The starting design is a 70-residue helical minibinder that lays helices 1 and 3 against a surface made mostly of strands on its target, a C39 family peptidase from an unclassified Methanosarcina. All structures and binding outcomes described here are computational predictions, not measurements.

Target sequence: MASTSVTLGVPLRGQETNIFCGEASIQMISLYYGYPTPSQTYIFDYFFGPDDDPAGLNPSEMIEWAEDKWGKTGSLDTSLTNAEVVTEIDNDRPYYSIIPGHYRVCQGYLIQNGYFYIYINDPLPVGSNGTPKIELGSSQETKRIYVR

Starting design: QTSEEIIRQQARQIHKEDGGVLTEEELEEILEKNAGGLPELSSQEQLEVMVKALEQIHEAAAKKKAAAAQ

Predicted complex (target, then binder):
């Protein structure tokens, strides 16, 4: 049976601390589009002042970066269909793939033997260069942020 | 974690999500054939090996399911 495999070739980046999965994911999409891509600490400091308790970025902050720095529209999605993945990837748009407490980047998909898979750039483990992953489509995702 | 370890871990997880019909021995045979002794791979190379391993796992699972239905 014929298969379809699409990867966008998003550069893989690892998170530098346990709360920097969002910053690493921003770096990956920023590099994909060829934008100036600052350090994870710089991105963190854009949202957190010295008196703020450090935390992972929330979806509105992820969207704010896309709007402020890339002039792109961020859109939070919870419908999580496979057709949406195909649409985003076929239009050369990687997206933020969200699982509980964690950001990754979806950079492609595979249709093979009637199964739908997504190609994930995971910024874990901490201190690594990140991990390429294949997952059954939407098996782990709880939200997505499309970047258009 | 090495490229081989990542491939084995991910393939096992996907098979489990798909119903886990292969025994550990059957699954290990396929994984050793595809991932055993691999050097460190680029991200793209690692995905390609994974895709091949998944195809073989699915084929074996489908054959086993078909035999059980008879």
């Amino acid at each position: 049976m014929a298969s379809t495999s699409v990867t966008l070739g998003v550069p893989l980046r690892g998170q530098e601390t346990n709360i920097f999965c969002g910053e690493a994911s921003i770096q990956m999409i920023s590099l994909y589009y060829g934008y100036p891509t600052p350090s994870q600490t710089y991105i963190f400091d854009y949202f957190f002042g010295p008196d703020d308790d450090p935390a992972g970025l929330n979806p509105s902050e992820m969207i704010e970066w896309a709007e402020d720095k890339w002039g792109k529209t961020g859109s939070l999605d919870t419908s999580l269909t496979n057709a949406e993945v195909v649409t985003e990837i076929d239009n050369d748009r990687p997206y933020y793939s969200i699982i509980p407490g964690h950001y990754r980047v979806c950079q492609g998909y595979l249709i093979q033997n009637g199964y739908f898979y997504i190609y994930i750039n995971d910024p874990l483990p901490v201190g690594s260069n990140g991990t390429p992953k294949i997952e059954l489509g939407s098996s782990q995702e709880t939200k997505r942020i499309y970047v258009r | 974690q090495t490229s081989e370890e990542i491939i084995r871990q991910q393939a096992r997880q996907i098979h489990k999500e798909d119903g886990g019909v292969l025994t550990e021995e059957e699954l290990e045979e396929i994984l050793e054939k595809n991932a055993g002794g691999l050097p460190e791979l680029s991200s793209q190379e690692q995905l390609e090996v994974m895709v091949k391993a998944l195809e073989q796992i699915h084929e074996a699972a489908a054959k086993k399911k078909a035999a059980a239905a008879q």

From helix 1, binder Q10 hydrogen-bonds to the target backbone at P132 and I134, while I14 and D18 reach the target's Y117 and Y115, respectively. From helix 3, binder L47, M50, V51 and L54 cover a patch formed by target L110, Y117, Y119, P132 and I134. Farther along, binder E55 and H58 meet target Q112, N113 and Y115.

Each trial changes the binder and is compared with the template, the best design up to that point.

## Trial 1: Q10K/V51I

Q10 bonds to the target backbone and rests on K133, while V51 sits against target L110 and Y119, its backbone bonded to Q112. What happens with lysine and isoleucine in their places?

Result: The variant is far inferior by the score, and cannot be placed on the target with confidence. Lysine cannot both donate and accept hydrogen bonds as glutamine does, and isoleucine adds bulk. Either could be responsible.

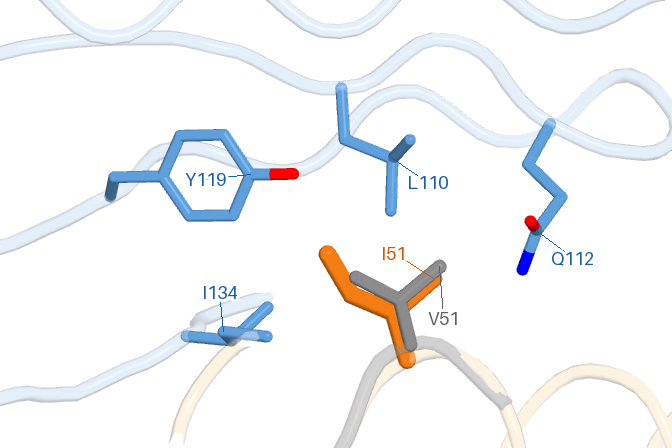
V51I overlaid on the earlier pose near target L110, Q112 and Y119, with the old side chain gray, the new one orange and the target blue. In every panel, a dashed line is a polar contact in that particular model; a bond that most other predictions lack is treated as absent in the text.

## Trial 2: E17N/L47Y

E17, on helix 1, only grazes target L136, S139 and Q140, whereas L47 nestles against Y119, P132 and I134. How do asparagine and tyrosine fare?

Result: By the score this pair is far inferior, and no reliable binding arrangement emerges. A tyrosine ring may be too large for position 47, though the change at 17 could contribute.

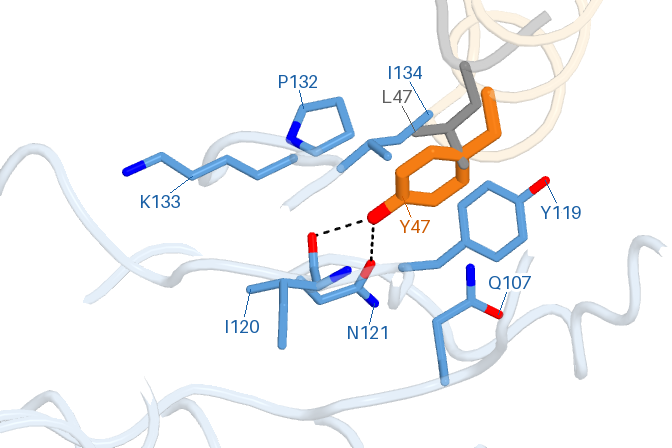
L47Y among target Y119, P132, K133 and I134.

## Trial 3: L54N

L54 lies against target Y117 and I134. What does a polar side chain of similar size do here?

Result: It is inferior by the score. N54 hydrogen-bonds to target Q112 and Y117 but gives up leucine's packing, and binder D18 loses hold of Y115. The new bonds probably do not repay the lost nonpolar contact.

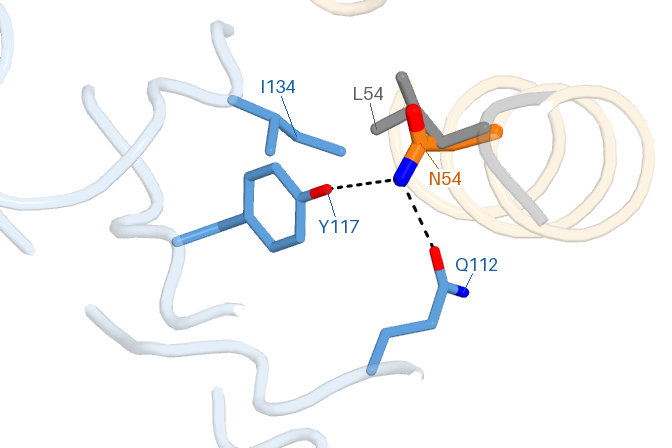
L54N beside target Q112, Y117 and I134.

## Trial 4: Q46M

Q46, on helix 3, leans on target P132. How does methionine compare?

Result: Q46M is superior by the score and becomes the template. M46 touches the same proline, whose nonpolar ring plausibly suits methionine better than an amide. Elsewhere, binder D18 shifts its hydrogen bond from target Y115 to Y117, and target Q112 bonds to binder H58 instead of V51.

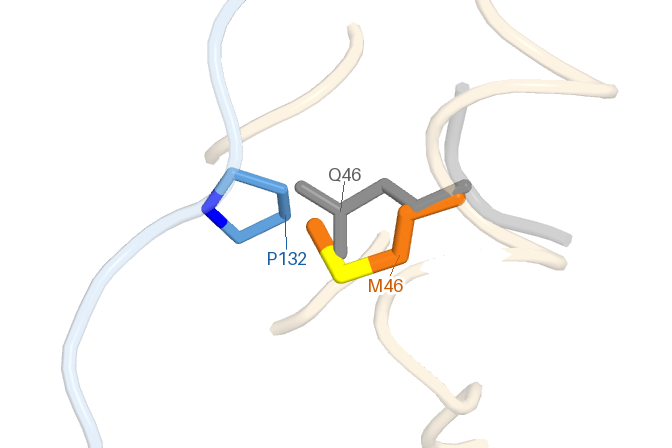
Q46M next to target P132.

## Trial 5: S43V/H58F

S43 touches target P132. H58 hydrogen-bonds to target Q112, N113 and Y117 and also rests on Y115. What follows when both become nonpolar?

Result: The design is far inferior by the score. V43 adds contact with target L12, but F58 keeps only packing against Y117. Losing histidine's hydrogen bonds is a likely cost.

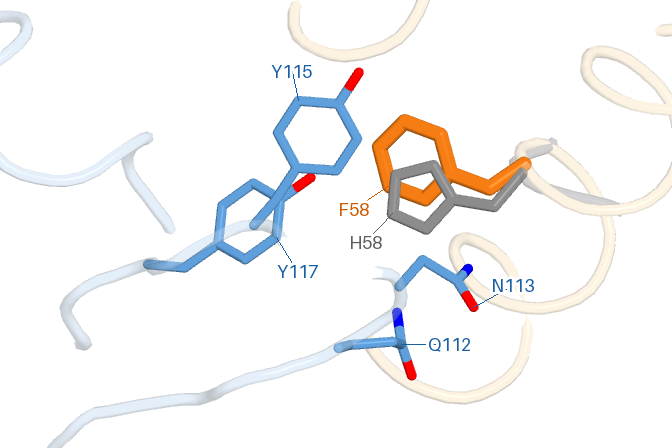
H58F with target Q112, N113, Y115 and Y117.

## Trial 6: H58F

Here S43 stays, and only H58, with its bonds to target Q112, N113 and Y117, is replaced. What does phenylalanine do alone?

Result: This too is far inferior by the score. F58 packs against target N113, Y115 and Y117, but its ring cannot make those bonds. The change suffices for a large loss, suggesting that this template depends on histidine's polar contacts.

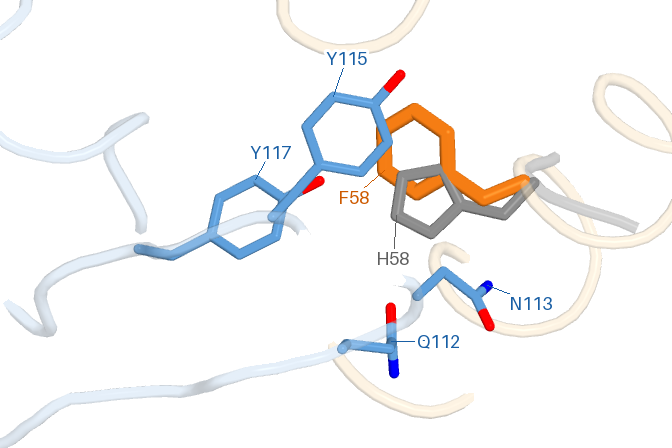
The single change H58F near target Q112, N113, Y115 and Y117.

## Trial 7: I6T/L47Q

I6, on helix 1, now just brushes target T131 and P132, while L47 contacts Y119, P132 and I134. What if both turn polar?

Result: The pair is level with the template by the score and is not kept. T6 remains marginal. Q47 stays against target Y119 and hydrogen-bonds to target T7, which may offset the packing it loses.

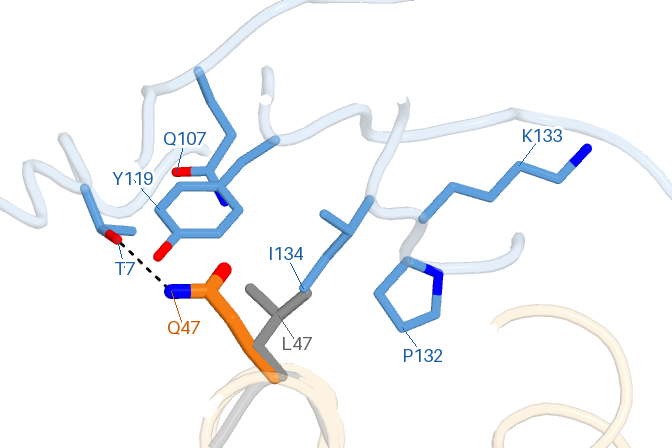
L47Q with target T7, Y119, P132 and I134.

## Trial 8: I14L/V51A

I14 packs against target Y117 and I134, and V51 against L110 and Y119. What comes of reshaping one and shrinking the other?

Result: Superior by the score, this becomes the template. L14 lies on target I134 and E135, and A51 keeps L110 while regaining the backbone bond to Q112. Binder Q44 now reaches target T7, D18 bonds to Y115 again, and H58 loses its bond to Q112. The helices may settle more comfortably, since both new residues favor helix, but neither can take sole credit.

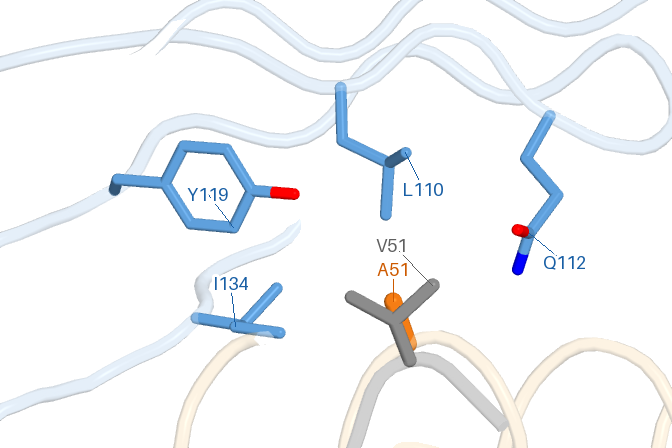
V51A near target L110, Q112 and Y119.

## Trial 9: L14F/E55L

L14 rests on target I134 and E135, and E55 on Q112. How do phenylalanine and leucine serve?

Result: They are far inferior by the score. L55 still meets Q112, but F14 trades its partners for Y117. Binder D18 loses target Y115, and H58 loses its bond to Y117. The larger ring may disturb these neighbors, though its effect is not isolated.

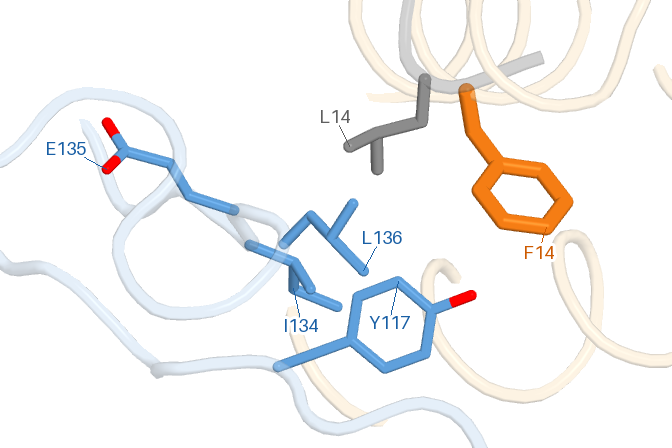
L14F among target Y117, I134, E135 and L136.

## Trial 10: H58F

In the current template, H58 touches target N113 and Y115 and hydrogen-bonds to Y117. What does phenylalanine do in this setting?

Result: By the score it is about equal, and H58 stays. F58 packs on target Y115 alone. Histidine now has less hydrogen bonding to lose, which may explain why a previously costly change is tolerated.

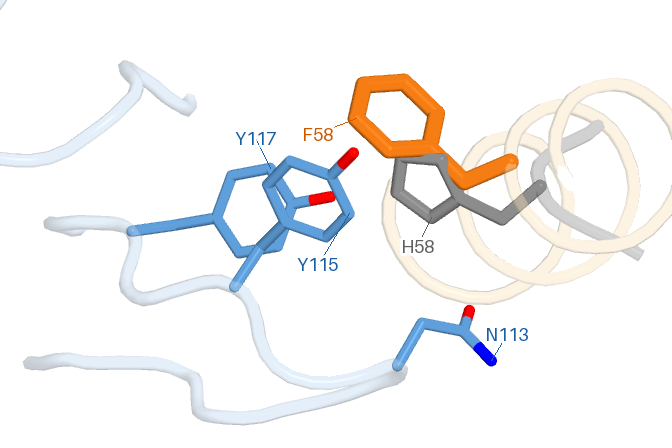
H58F beside target N113, Y115 and Y117.

## Trial 11: Q44E/A51P

Q44 hydrogen-bonds to target T7, while A51 touches L110 and bonds through its backbone to Q112. What do glutamate and proline bring?

Result: The variant is far inferior by the score. E44 has no lasting target contact. P51 keeps alanine's contacts, but binder L47, L54 and E55 each lose one. Proline may distort helix 3, and the lost bond to T7 may also matter.

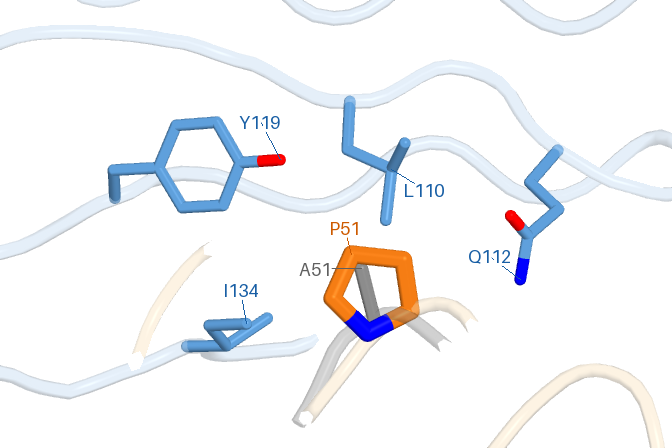
A51P with target L110, Q112 and Y119.

## Trial 12: E17W/S43K

E17 scarcely reaches target Q140, and S43 sits against P132. How are two larger side chains received?

Result: By the score, the design is far inferior. W17 gains target L136, and K43 bonds to the backbone of target V10, while binder Q44 loses its packing on T7 and H58 its bond to Y117. These exchanges do not clearly explain so large a drop.

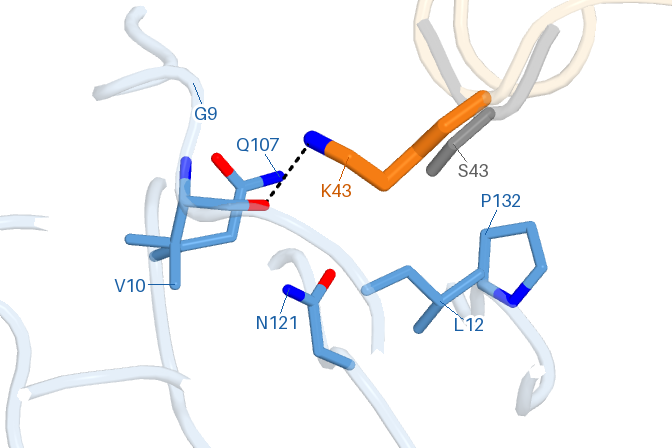
S43K near target V10, L12 and P132.

## Trial 13: L54I

L54 still packs against target Y117 and I134. How does its isomer compare?

Result: Isoleucine is inferior by the score. It touches the same residues, so the contacts offer no explanation. Branching close to the backbone may suit this helical position less well.

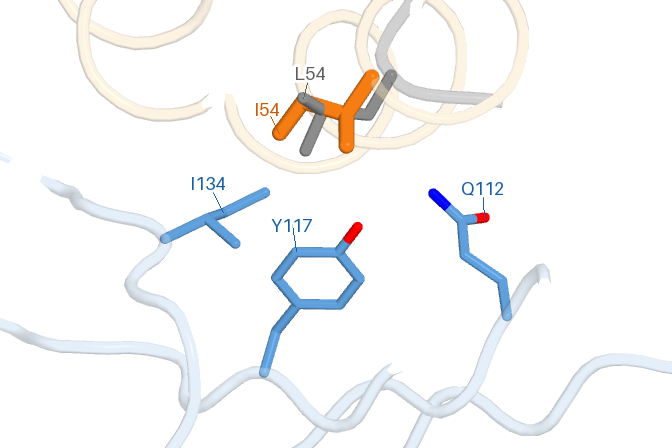
L54I against target Y117 and I134.

## Trial 14: D18S/E55A

D18 bonds to and rests on target Y115, and E55 lies against Q112. What happens when both acids are trimmed?

Result: The variant is comparable by the score and is not adopted. S18 makes no steady contact, while A55 still touches Q112. Neither negative charge appears essential.

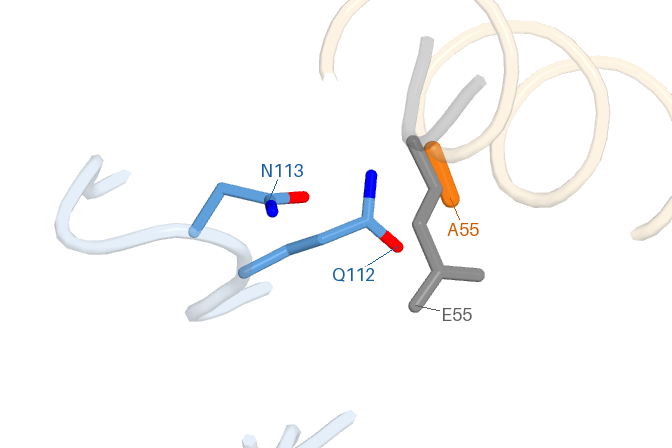
E55A beside target Q112 and N113.

## Trial 15: D18M/L54M

D18 engages target Y115, and L54 covers Y117 and I134. What does methionine do at both positions?

Result: The score shows little difference, so the template stands. M18 packs on Y115, while M54 only skims Q112 and Y117. A gain at 18 could be masking a loss at 54, or both may be neutral.

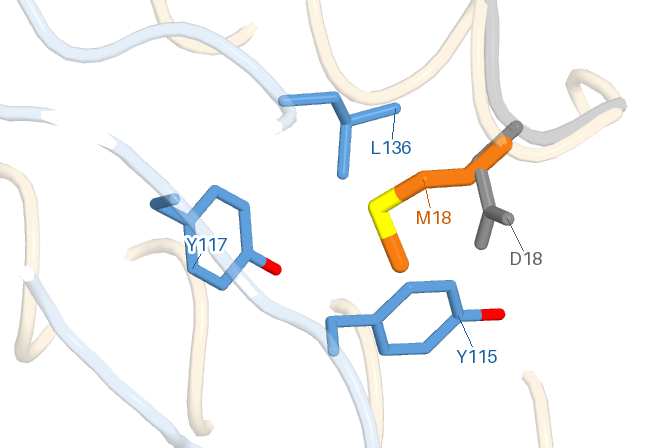
D18M near target Y115, Y117 and L136.

## Trial 16: L14E

L14 contacts target I134 and E135. How does a charged side chain fare there?

Result: L14E is inferior by the score. E14 makes only glancing contacts, and binder L47 loses target I134. A carboxylate is probably a poor match for a largely nonpolar spot beside the acidic E135.

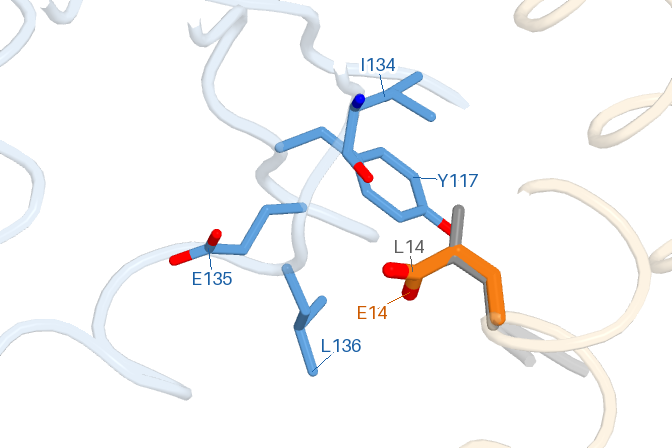
L14E among target Y117, I134, E135 and L136.

## Trial 17: D18L/E32R

D18 hydrogen-bonds to target Y115, whereas E32, on helix 2, has no lasting contact with the target. What do leucine and arginine do?

Result: The pair is superior by the score and becomes the template. L18 packs against Y115, and binder E55 gains a backbone bond to Q112, although L47 and L54 lose I134. Leucine plausibly suits the tyrosine ring, but R32, while still off the interface, could act through charge or the binder's fold.

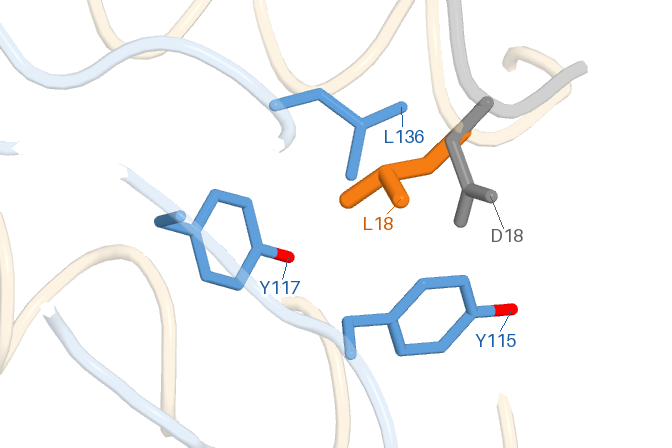
D18L with target Y115, Y117 and L136.

## Trial 18: I6M/A51V

I6 lightly touches target T131 and P132, and A51 bonds through its backbone to Q112. What follows from methionine at 6 and a return to valine at 51?

Result: The variant is on a par by the score and is not kept. M6 stays peripheral, and V51 exchanges the backbone bond for packing on target L110 and Y119. The two arrangements may be of similar worth.

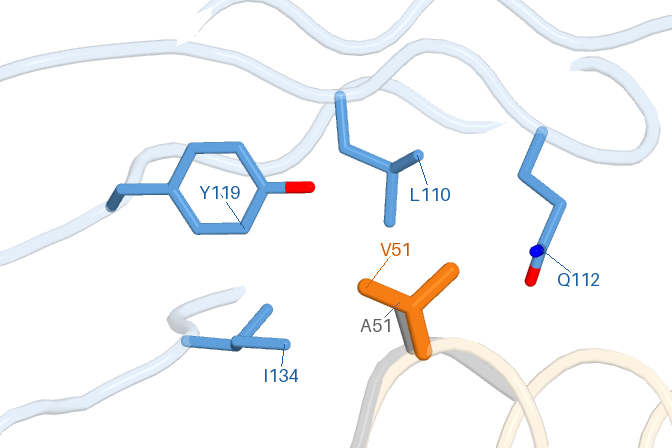
A51V near target L110, Q112 and Y119.

## The final design

The best design comes from trial 17 and carries I14L/D18L/E32R/Q46M/V51A. It is far superior to the start by the score, and its interface is predicted with confidence.

Final sequence: QTSEEIIRQQARQLHKELGGVLTEEELEEILRKNAGGLPELSSQEMLEVMAKALEQIHEAAAKKKAAAAQ

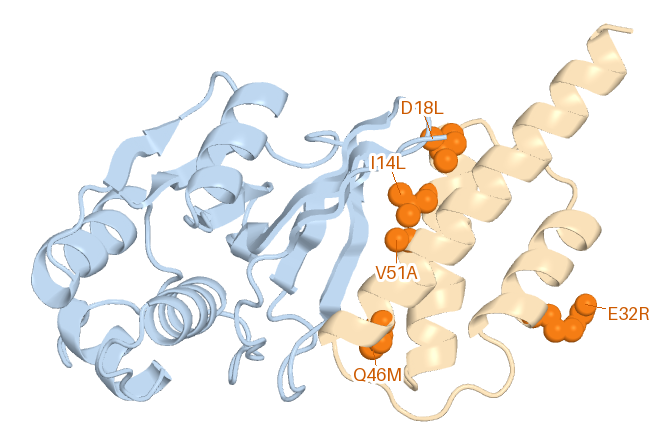
The final complex, with the target pale blue, the binder pale orange and the side chains that differ from the start as orange spheres.

## What this target wants

The predictions favor nonpolar side chains of moderate size along the target's strands: binder M46 on P132, L47 on Y119 and P132, M50 and L14 on I134, L54 on Y117, and L18 on Y115. Of the substitutions behind these, only Q46M proves favorable in isolation. Position 51 accommodates alanine or valine, and position 47 can take glutamine.

Polar contacts frame this patch in the model. Binder Q10 bonds to the target backbone at P132 and I134, Q44 to T7, and the backbones of A51 and E55 to Q112. H58 bonds to target Y117, and its value seems to depend on how much hydrogen bonding its setting allows.

The predictions disfavor glutamate at binder position 14 and asparagine or isoleucine at 54. They also suggest caution with lysine at 10 or 43, aromatic rings at 14, 17 or 47, and proline at 51, although each of these appears only in a paired change. Extra contacts alone do not ensure better predicted binding.